# Side-chain swaps in a minibinder against a bacterial LysR-family helix-turn-helix regulatory protein

Target, possibly one domain of the protein: MESQNEKYKKLRMLDIDDLILLQHLLNGGRPSTGAQILGLTPPAVSHRLRKIEDVFQIKLFDRVGSRLNLNQAGRALSEKADRALMLMSN

Starting binder, 89 residues: MSEEERRRLQRHHVDFLTAVAILLIARRYGSEALEREARELARELVKSEEGRRFAERMVEEFRRSGDFSDEEIEAMEEVLREELERVLA

The two are predicted to dock like this:
Amino acid sequence: MESQNEKYKKLRMLDIDDLILLQHLLNGGRPSTGAQILGLTPPAVSHRLRKIEDVFQIKLFDRVGSRLNLNQAGRALSEKADRALMLMSN
Amino acid sequence: MSEEERRRLQRHHVDFLTAVAILLIARRYGSEALEREARELARELVKSEEGRRFAERMVEEFRRSGDFSDEEIEAMEEVLREELERVLA
């Protein structure tokens, strides 16, 4: 069992690929095409999405039927990720 | 706690964690562009007294957690202090 002192450990493990995945979803992309972009398997992308939710300690995604959509919090976060990535490319 | 207060605290929480995540990535890669974005997020957070107090409590919690190096904590404190100074100027 992890101690209370490891509560924020996953925050340090966020990286540019996590920002790219959020940007992809913000643009209406599916997790499966996100996997192709990042060179990951679909299960690995699913694990990253859960990691991101664990880090932020809130729900970021809603399942609507068979689709995975950003909710309001997820959209707000992904907009910040998008802006950060655009600034890097300029 | 009211529902409005809960939403406000959750927003502060997300904003703080996002600012820290982008700051740490910026410092990892030496990216001035990401540094500017992290600072903008921090500035928005500290514009209100409630946001400022929330950020201060979170940095203290991060320090006590042992999950971050002294250098990482100092970076968070530096950014928050400097952006607050810009808000108050």
């Amino acid at each position: 069992m992890e101690s209370q002192n490891e509560k924020y450990k996953k925050l340090r493990m966020l990286d540019i690929d996590d920002l790219i995945l959020l940007q992809h979803l913000l643009n209406g992309g599916r997790p499966s095409t996100g996997a192709q972009i990042l060179g990951l398997t679909p299960p690995a992308v699913s694990h990253r999405l859960r990691k991101i939710e664990d880090v932020f300690q809130i729900k970021l995604f809603d399942r609507v039927g068979s689709r995975l959509n950003l909710n309001q919090a997820g959209r707000a976060l992904s907009e910040k990720a998008d802006r950060a990535l655009m600034l890097m490319s300029n | 706690m009211s529902e409005e207060e809960r939403r406000r605290l959750q927003r502060h929480h997300v904003d703080f964690l996002t600012a820290v995540a982008i700051l740490l990535i910026a410092r990892r890669y030496g990216s001035e562009a990401l540094e500017r974005e992290a600072r903008e997020l921090a500035r928005e957070l500290v514009k209100s007294e409630e946001g400022r107090r929330f950020a201060e409590r979170m940095v203290e919690e991060f320090r006590r957690s042992g999950d971050f190096s002294d250098e990482e904590i100092e970076a968070m404190e530096e950014v928050l202090r400097e952006e607050l100074e810009r808000v108050l100027a």

The site combined a hydrophobic patch around target L14, L19, F56 and L77 with charged edges: R12 and D15 on one side, K80 and R83 on another. The binder laid helix 1 across it, with helix 2 alongside R83 and a later loop near target Y8. All structures and outcomes here were computed, and none was measured. Each round started from the best design so far, the baseline.

## Helix 1 and the hydrophobic patch

In round 1, T18L with I25R was predicted to hinder binding. Binder T18 had rested against target L77 and K80, and I25 among L14, D15, I16 and L19. The variant could not be placed reliably. Burying arginine among aliphatic side chains may have been costly, though either swap could have been responsible.

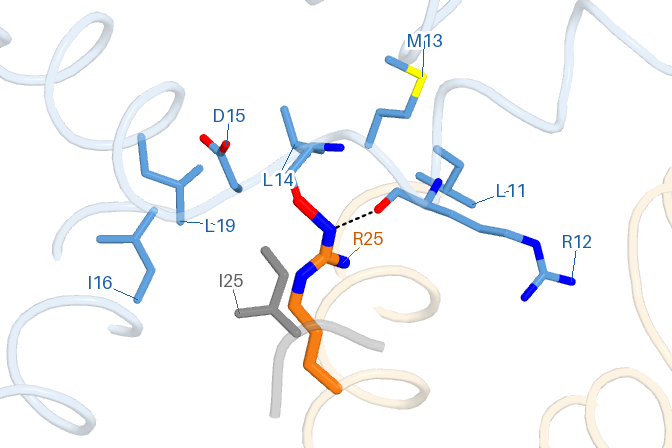
I25R near target L14, I16 and L19, with the old side chain gray, the new one orange and target residues blue. The close-ups each come from a single predicted structure, whose polar contacts are dashed; the description keeps to bonds found in a majority of the models.

Round 2 set V14E and L24F against the baseline, and the prediction was worse. Binder V14 had touched target I58, and L24 had lain against R12. No dependable pose emerged, but a carboxylate beside isoleucine seemed a poor match.

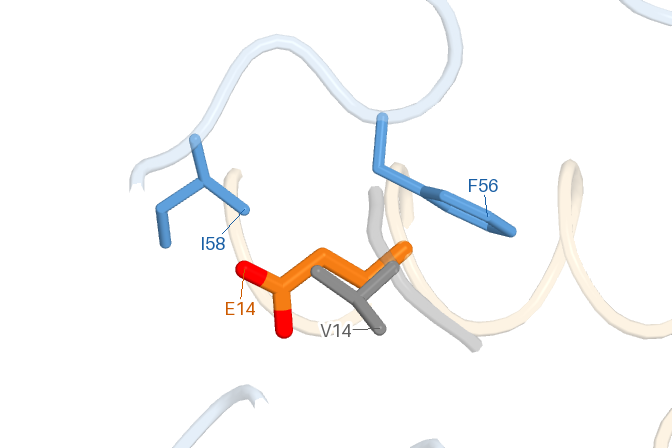
V14E beside target F56 and I58.

When L17Y and I25R were introduced in round 3, predicted binding declined sharply. Binder L17 had met target F56, where tyrosine would need more room and a partner for its hydroxyl. With I25R also present and the pose uncertain, tyrosine's share remained unknown.

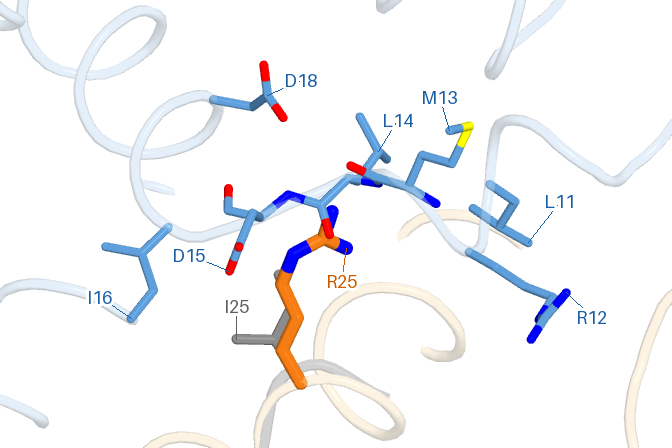
I25R laid onto the earlier pose, near target L14, D15 and I16.

## Around the target's N-terminal segment

In round 4, E61A with D67Y left the modelled hold about as it was. Binder E61 lost its hydrogen bond to target Y8. Y67 gave up aspartate's bonds to the target backbone from K7 to K9, instead bonding to E6 and lying against N5 and K9. These peripheral contacts appeared replaceable, and the baseline stayed.

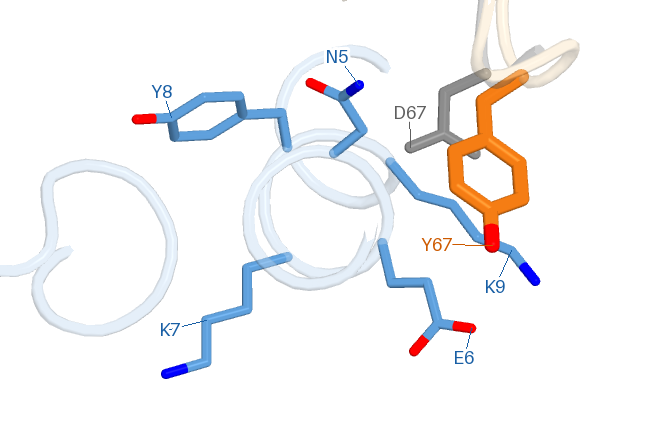
D67Y beside target N5 through K9.

Round 5's I22V and I25W weakened predicted binding and left the pose unresolved. Binder I22 had only grazed target K80 and A84, whereas I25 had been well surrounded, so crowding by tryptophan was the likelier explanation.

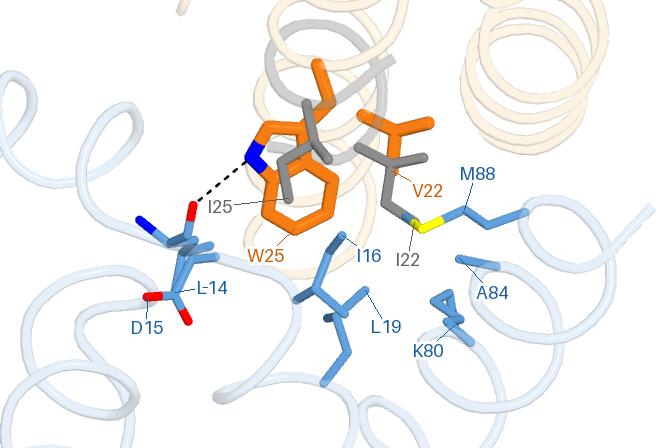
I25W and I22V among target I16, L19, K80 and A84.

For this binder, R28S with E72W was expected to hinder binding in round 6. Binder R28 had bonded to the backbone of target R12 and L14 and paired with D15, while binder E72 paired with R12. The new pose was uncertain, but neither replacement could form a salt bridge.

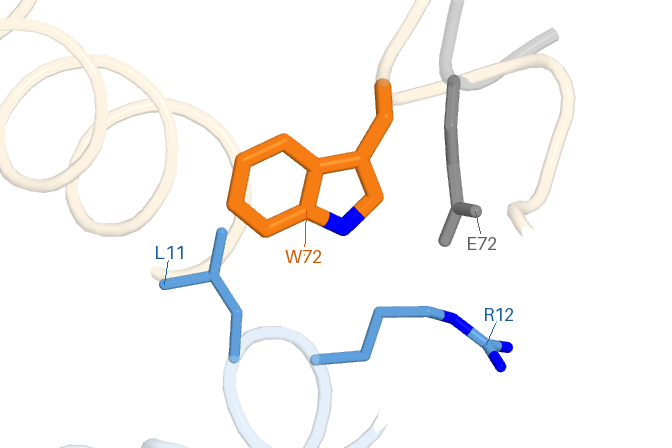
E72W laid onto the earlier pose, beside target L11 and R12.

Round 7 compared A21M and D67H with the baseline, and the prediction was far better. Binder A21 had scarcely reached target L11 and L14; methionine extended to L14, L19 and F56, plausibly filling hydrophobic space with its flexible chain. H67 lost the backbone bonds to target K7 through K9 but bonded to N5 and stayed against Y8. Neither swap was tested alone, and both entered the baseline.

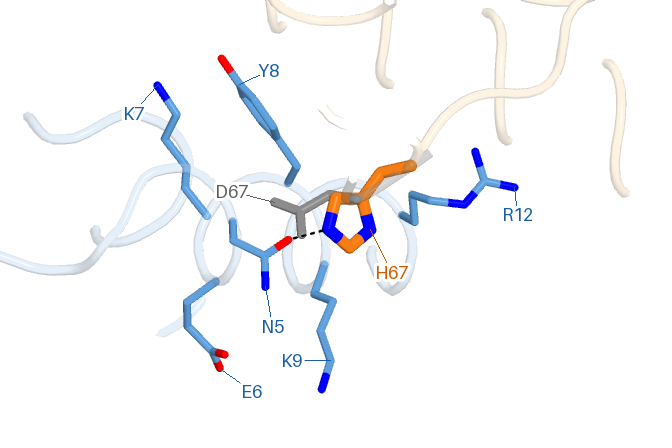
D67H near target N5, Y8 and R12.

## The charged edges

When T18I and E37G were introduced in round 8, computed binding fell steeply, with no trustworthy pose. Binder E37 had formed a salt bridge with target R83 and leaned on L87. Glycine removed that side chain and may have destabilized helix 2, while isoleucine added bulk beside target L77 and K80.

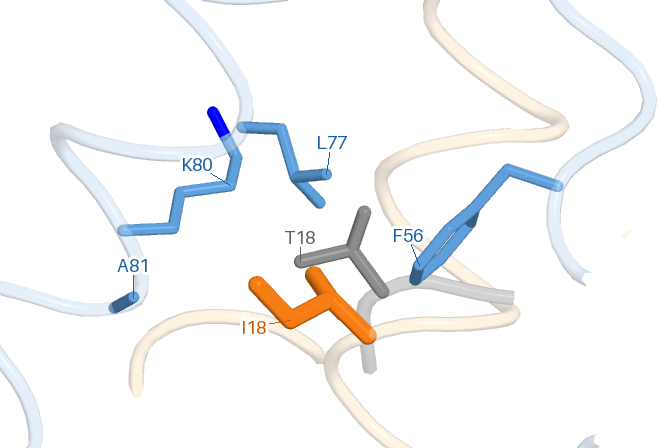
T18I near target F56, L77, K80 and A81.

In round 9, L24W with E61Q left the predicted hold much looser and the placement unclear. Binder L24 had contacted target R12, and E61 had bonded to Y8. Since alanine had been tolerated at position 61, suspicion fell mainly on the large indole.

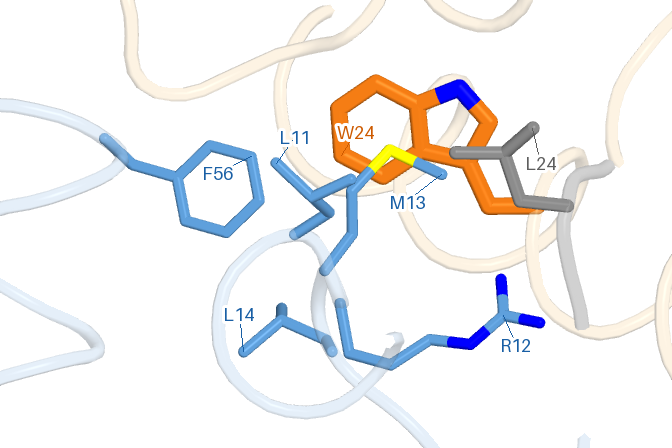
L24W near target R12, L14 and F56.

Round 10's R28P and Y29N greatly weakened modelled binding. Both original binder residues had engaged target D15, and Y29 had also covered I16 and M88. No reliable complex resulted; proline probably disturbed the helix, and asparagine lacked tyrosine's reach.

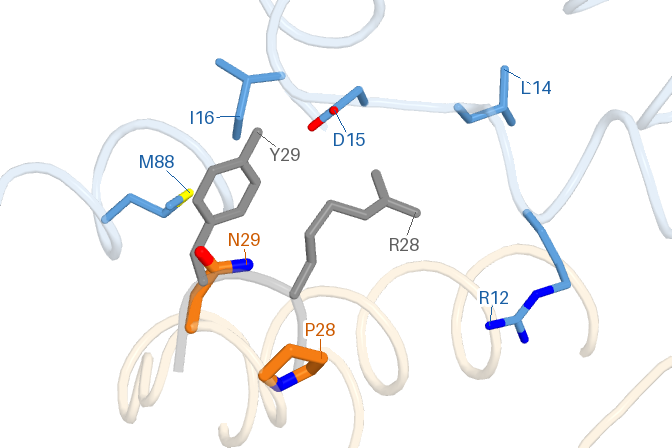
Y29N and R28P laid onto the earlier pose, near target D15, I16 and M88.

In round 11, L24E with I25F was predicted to hinder binding severely. Binder L24 had adjoined target R12, and I25 had nestled against D15, I16 and L19. Glutamate might have paired with R12, but no convincing pose supported that. Lost leucine packing or an oversized ring could each have accounted for the result.

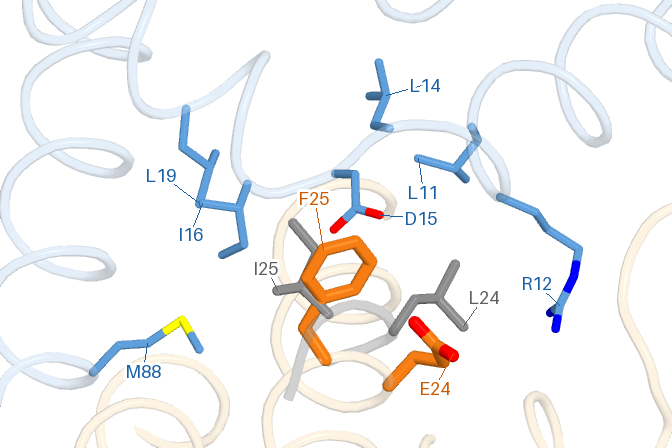
I25F and L24E laid onto the earlier pose, near target R12, I16 and L19.

## The F56 and L77 surface and its flanks

Against the baseline, round 12's L17T and T18A gave a better prediction. Binder T17 kept target F56 and added L77, while A18 retained only K80. The pose shifted: binder H13 bonded to the backbone of target F56 and Q57, and binder Q10 moved from I58 to A73. Smaller side chains may have let the helix settle more favorably, although binder M21 lost target L19. Both swaps were carried forward.

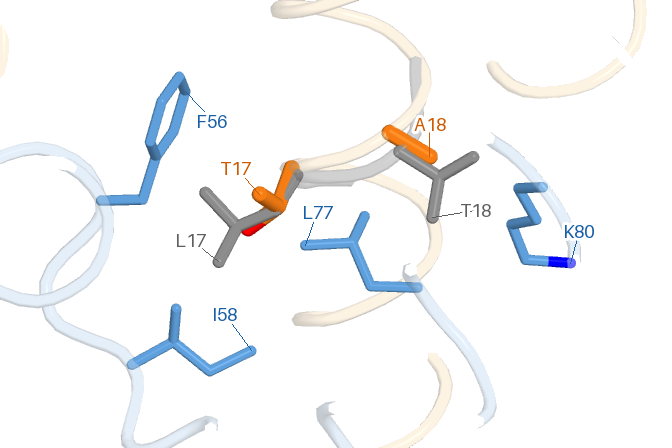
L17T and T18A near target F56, L77 and K80, with the old binder laid onto the new pose.

When I25V and E61H were introduced in round 13, predicted binding held steady. Valine kept isoleucine's contacts with target D15, I16 and L19, suggesting that a smaller branched side chain sufficed. Binder position 61, by now beside target Q57, touched it with either residue. Neither swap was kept.

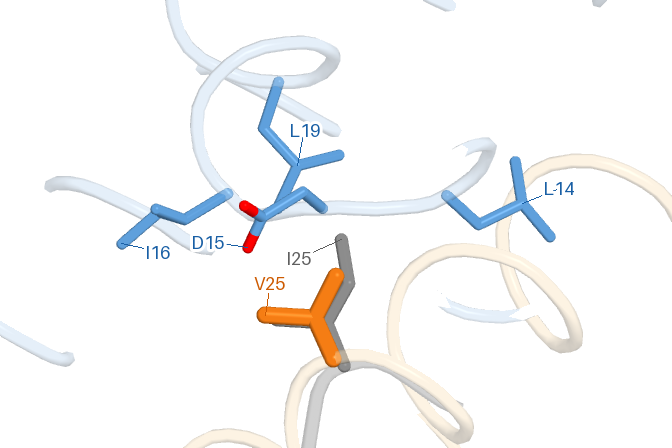
I25V against target L14, D15, I16 and L19.

In round 14, R27L with L41H left the computed hold looser. Binder R27 had merely brushed target Y8, and leucine found no lasting partner. H41 still met target K80, perhaps suiting its aliphatic stem less well than leucine had. The pose moved and binder H13 lost its bond to Q57, but the contacts did not single out a cause.

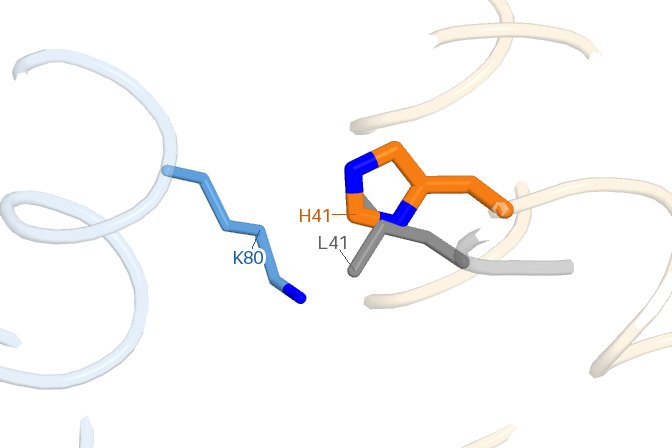
L41H beside target K80.

Round 15's V14I and T17Q weakened predicted binding substantially. Binder V14 had fitted among target A73, A76, L77 and K80; isoleucine kept only the alanines. Q17 bonded to the backbone of target F56, but binder H13 lost its bonds there and at Q57, and binder D15 lost its salt bridge to K80. The extra bulk may have pried this stretch of helix away.

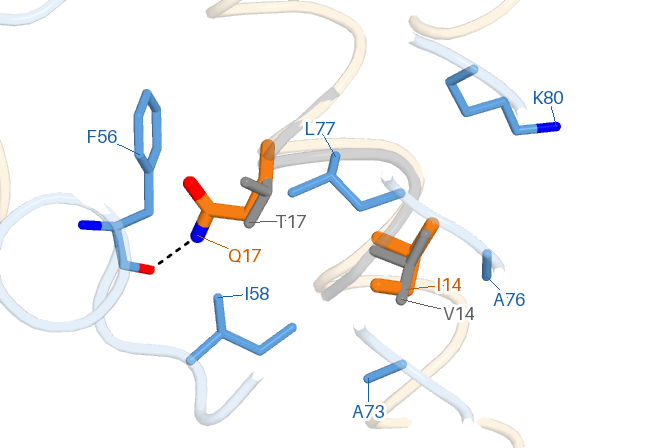
V14I and T17Q among target F56, A73, A76, L77 and K80.

## The rim near target M13 and R83

For this binder, R27V with E72R was computed to be roughly neutral in round 16. V27 lost arginine's faint contact with target Y8. Binder E72 had hardly reached L11, whereas arginine bonded to the backbone of target K10 and M13. Such exposed bonds may gain little over bonds to water, and the baseline was unchanged.

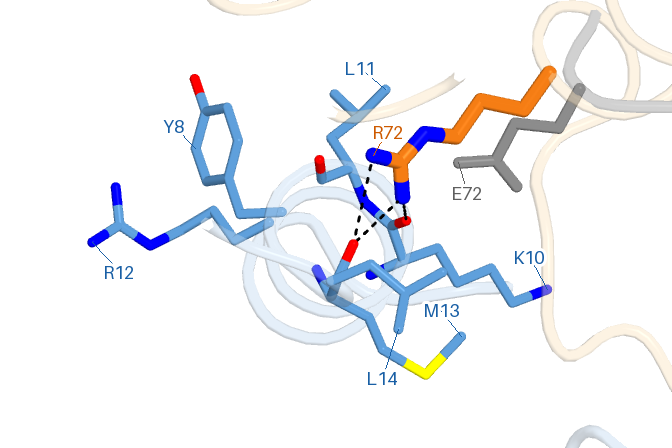
E72R near target K10, L11 and M13.

Round 17 set V20K and E37R against the baseline, and the prediction was far worse. K20 still lay against target F56 but brought charge to a nonpolar surface. R37 lost glutamate's contacts with target R83 and L87 and only skimmed K80, consistent with repulsion by that basic edge. Binder R28 and Y29 also lost their polar links to target D15.

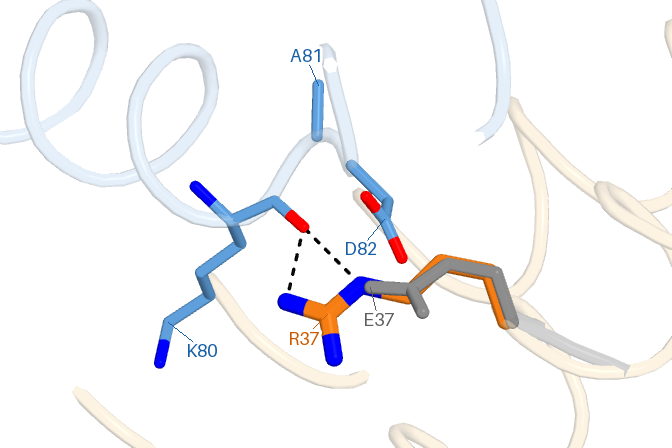
E37R near target K80, A81 and D82, with the old binder laid onto the new pose.

## The whole interface

The best design came from round 12 and carried L17T, T18A, A21M and D67H. It was predicted to bind far better than the start, with a confidently modelled interface.

Its sequence: MSEEERRRLQRHHVDFTAAVMILLIARRYGSEALEREARELARELVKSEEGRRFAERMVEEFRRSGHFSDEEIEAMEEVLREELERVLA

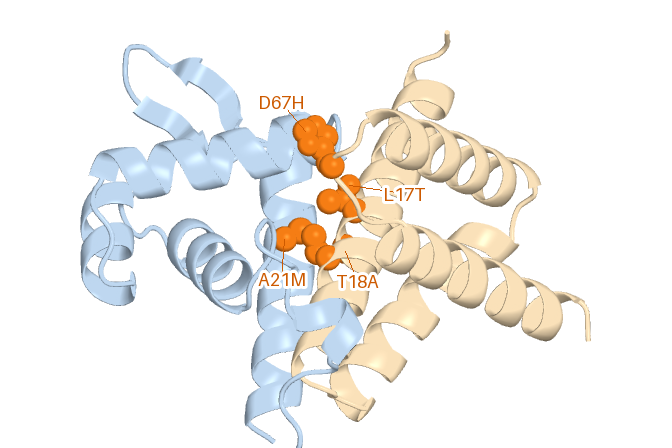
The final complex, with the target pale blue, the binder pale orange and side chains that differ from the start as orange spheres.

The predictions favored a closely fitted helix 1: valine at 14, small residues at 17 and 18, and methionine at 21 reaching target L14, F56 and L77. They preferred modest aliphatic side chains at binder positions 20, 24, 25 and 41, with isoleucine or valine serving at 25. Around this core they favored binder H13 bonding to the target backbone, binder R28 and Y29 holding target D15, and binder acids at 15 and 37 facing target K80 and R83. Binder positions 27, 61, 67 and 72 appeared more permissive.

The changes to avoid, by these predictions, were added bulk at 14, 17 or 18, aromatics at 24 or 25, charge on the hydrophobic face, and loss of the side chains at 28, 29 or 37. Because the swaps came in pairs, each single-position preference remained an inference.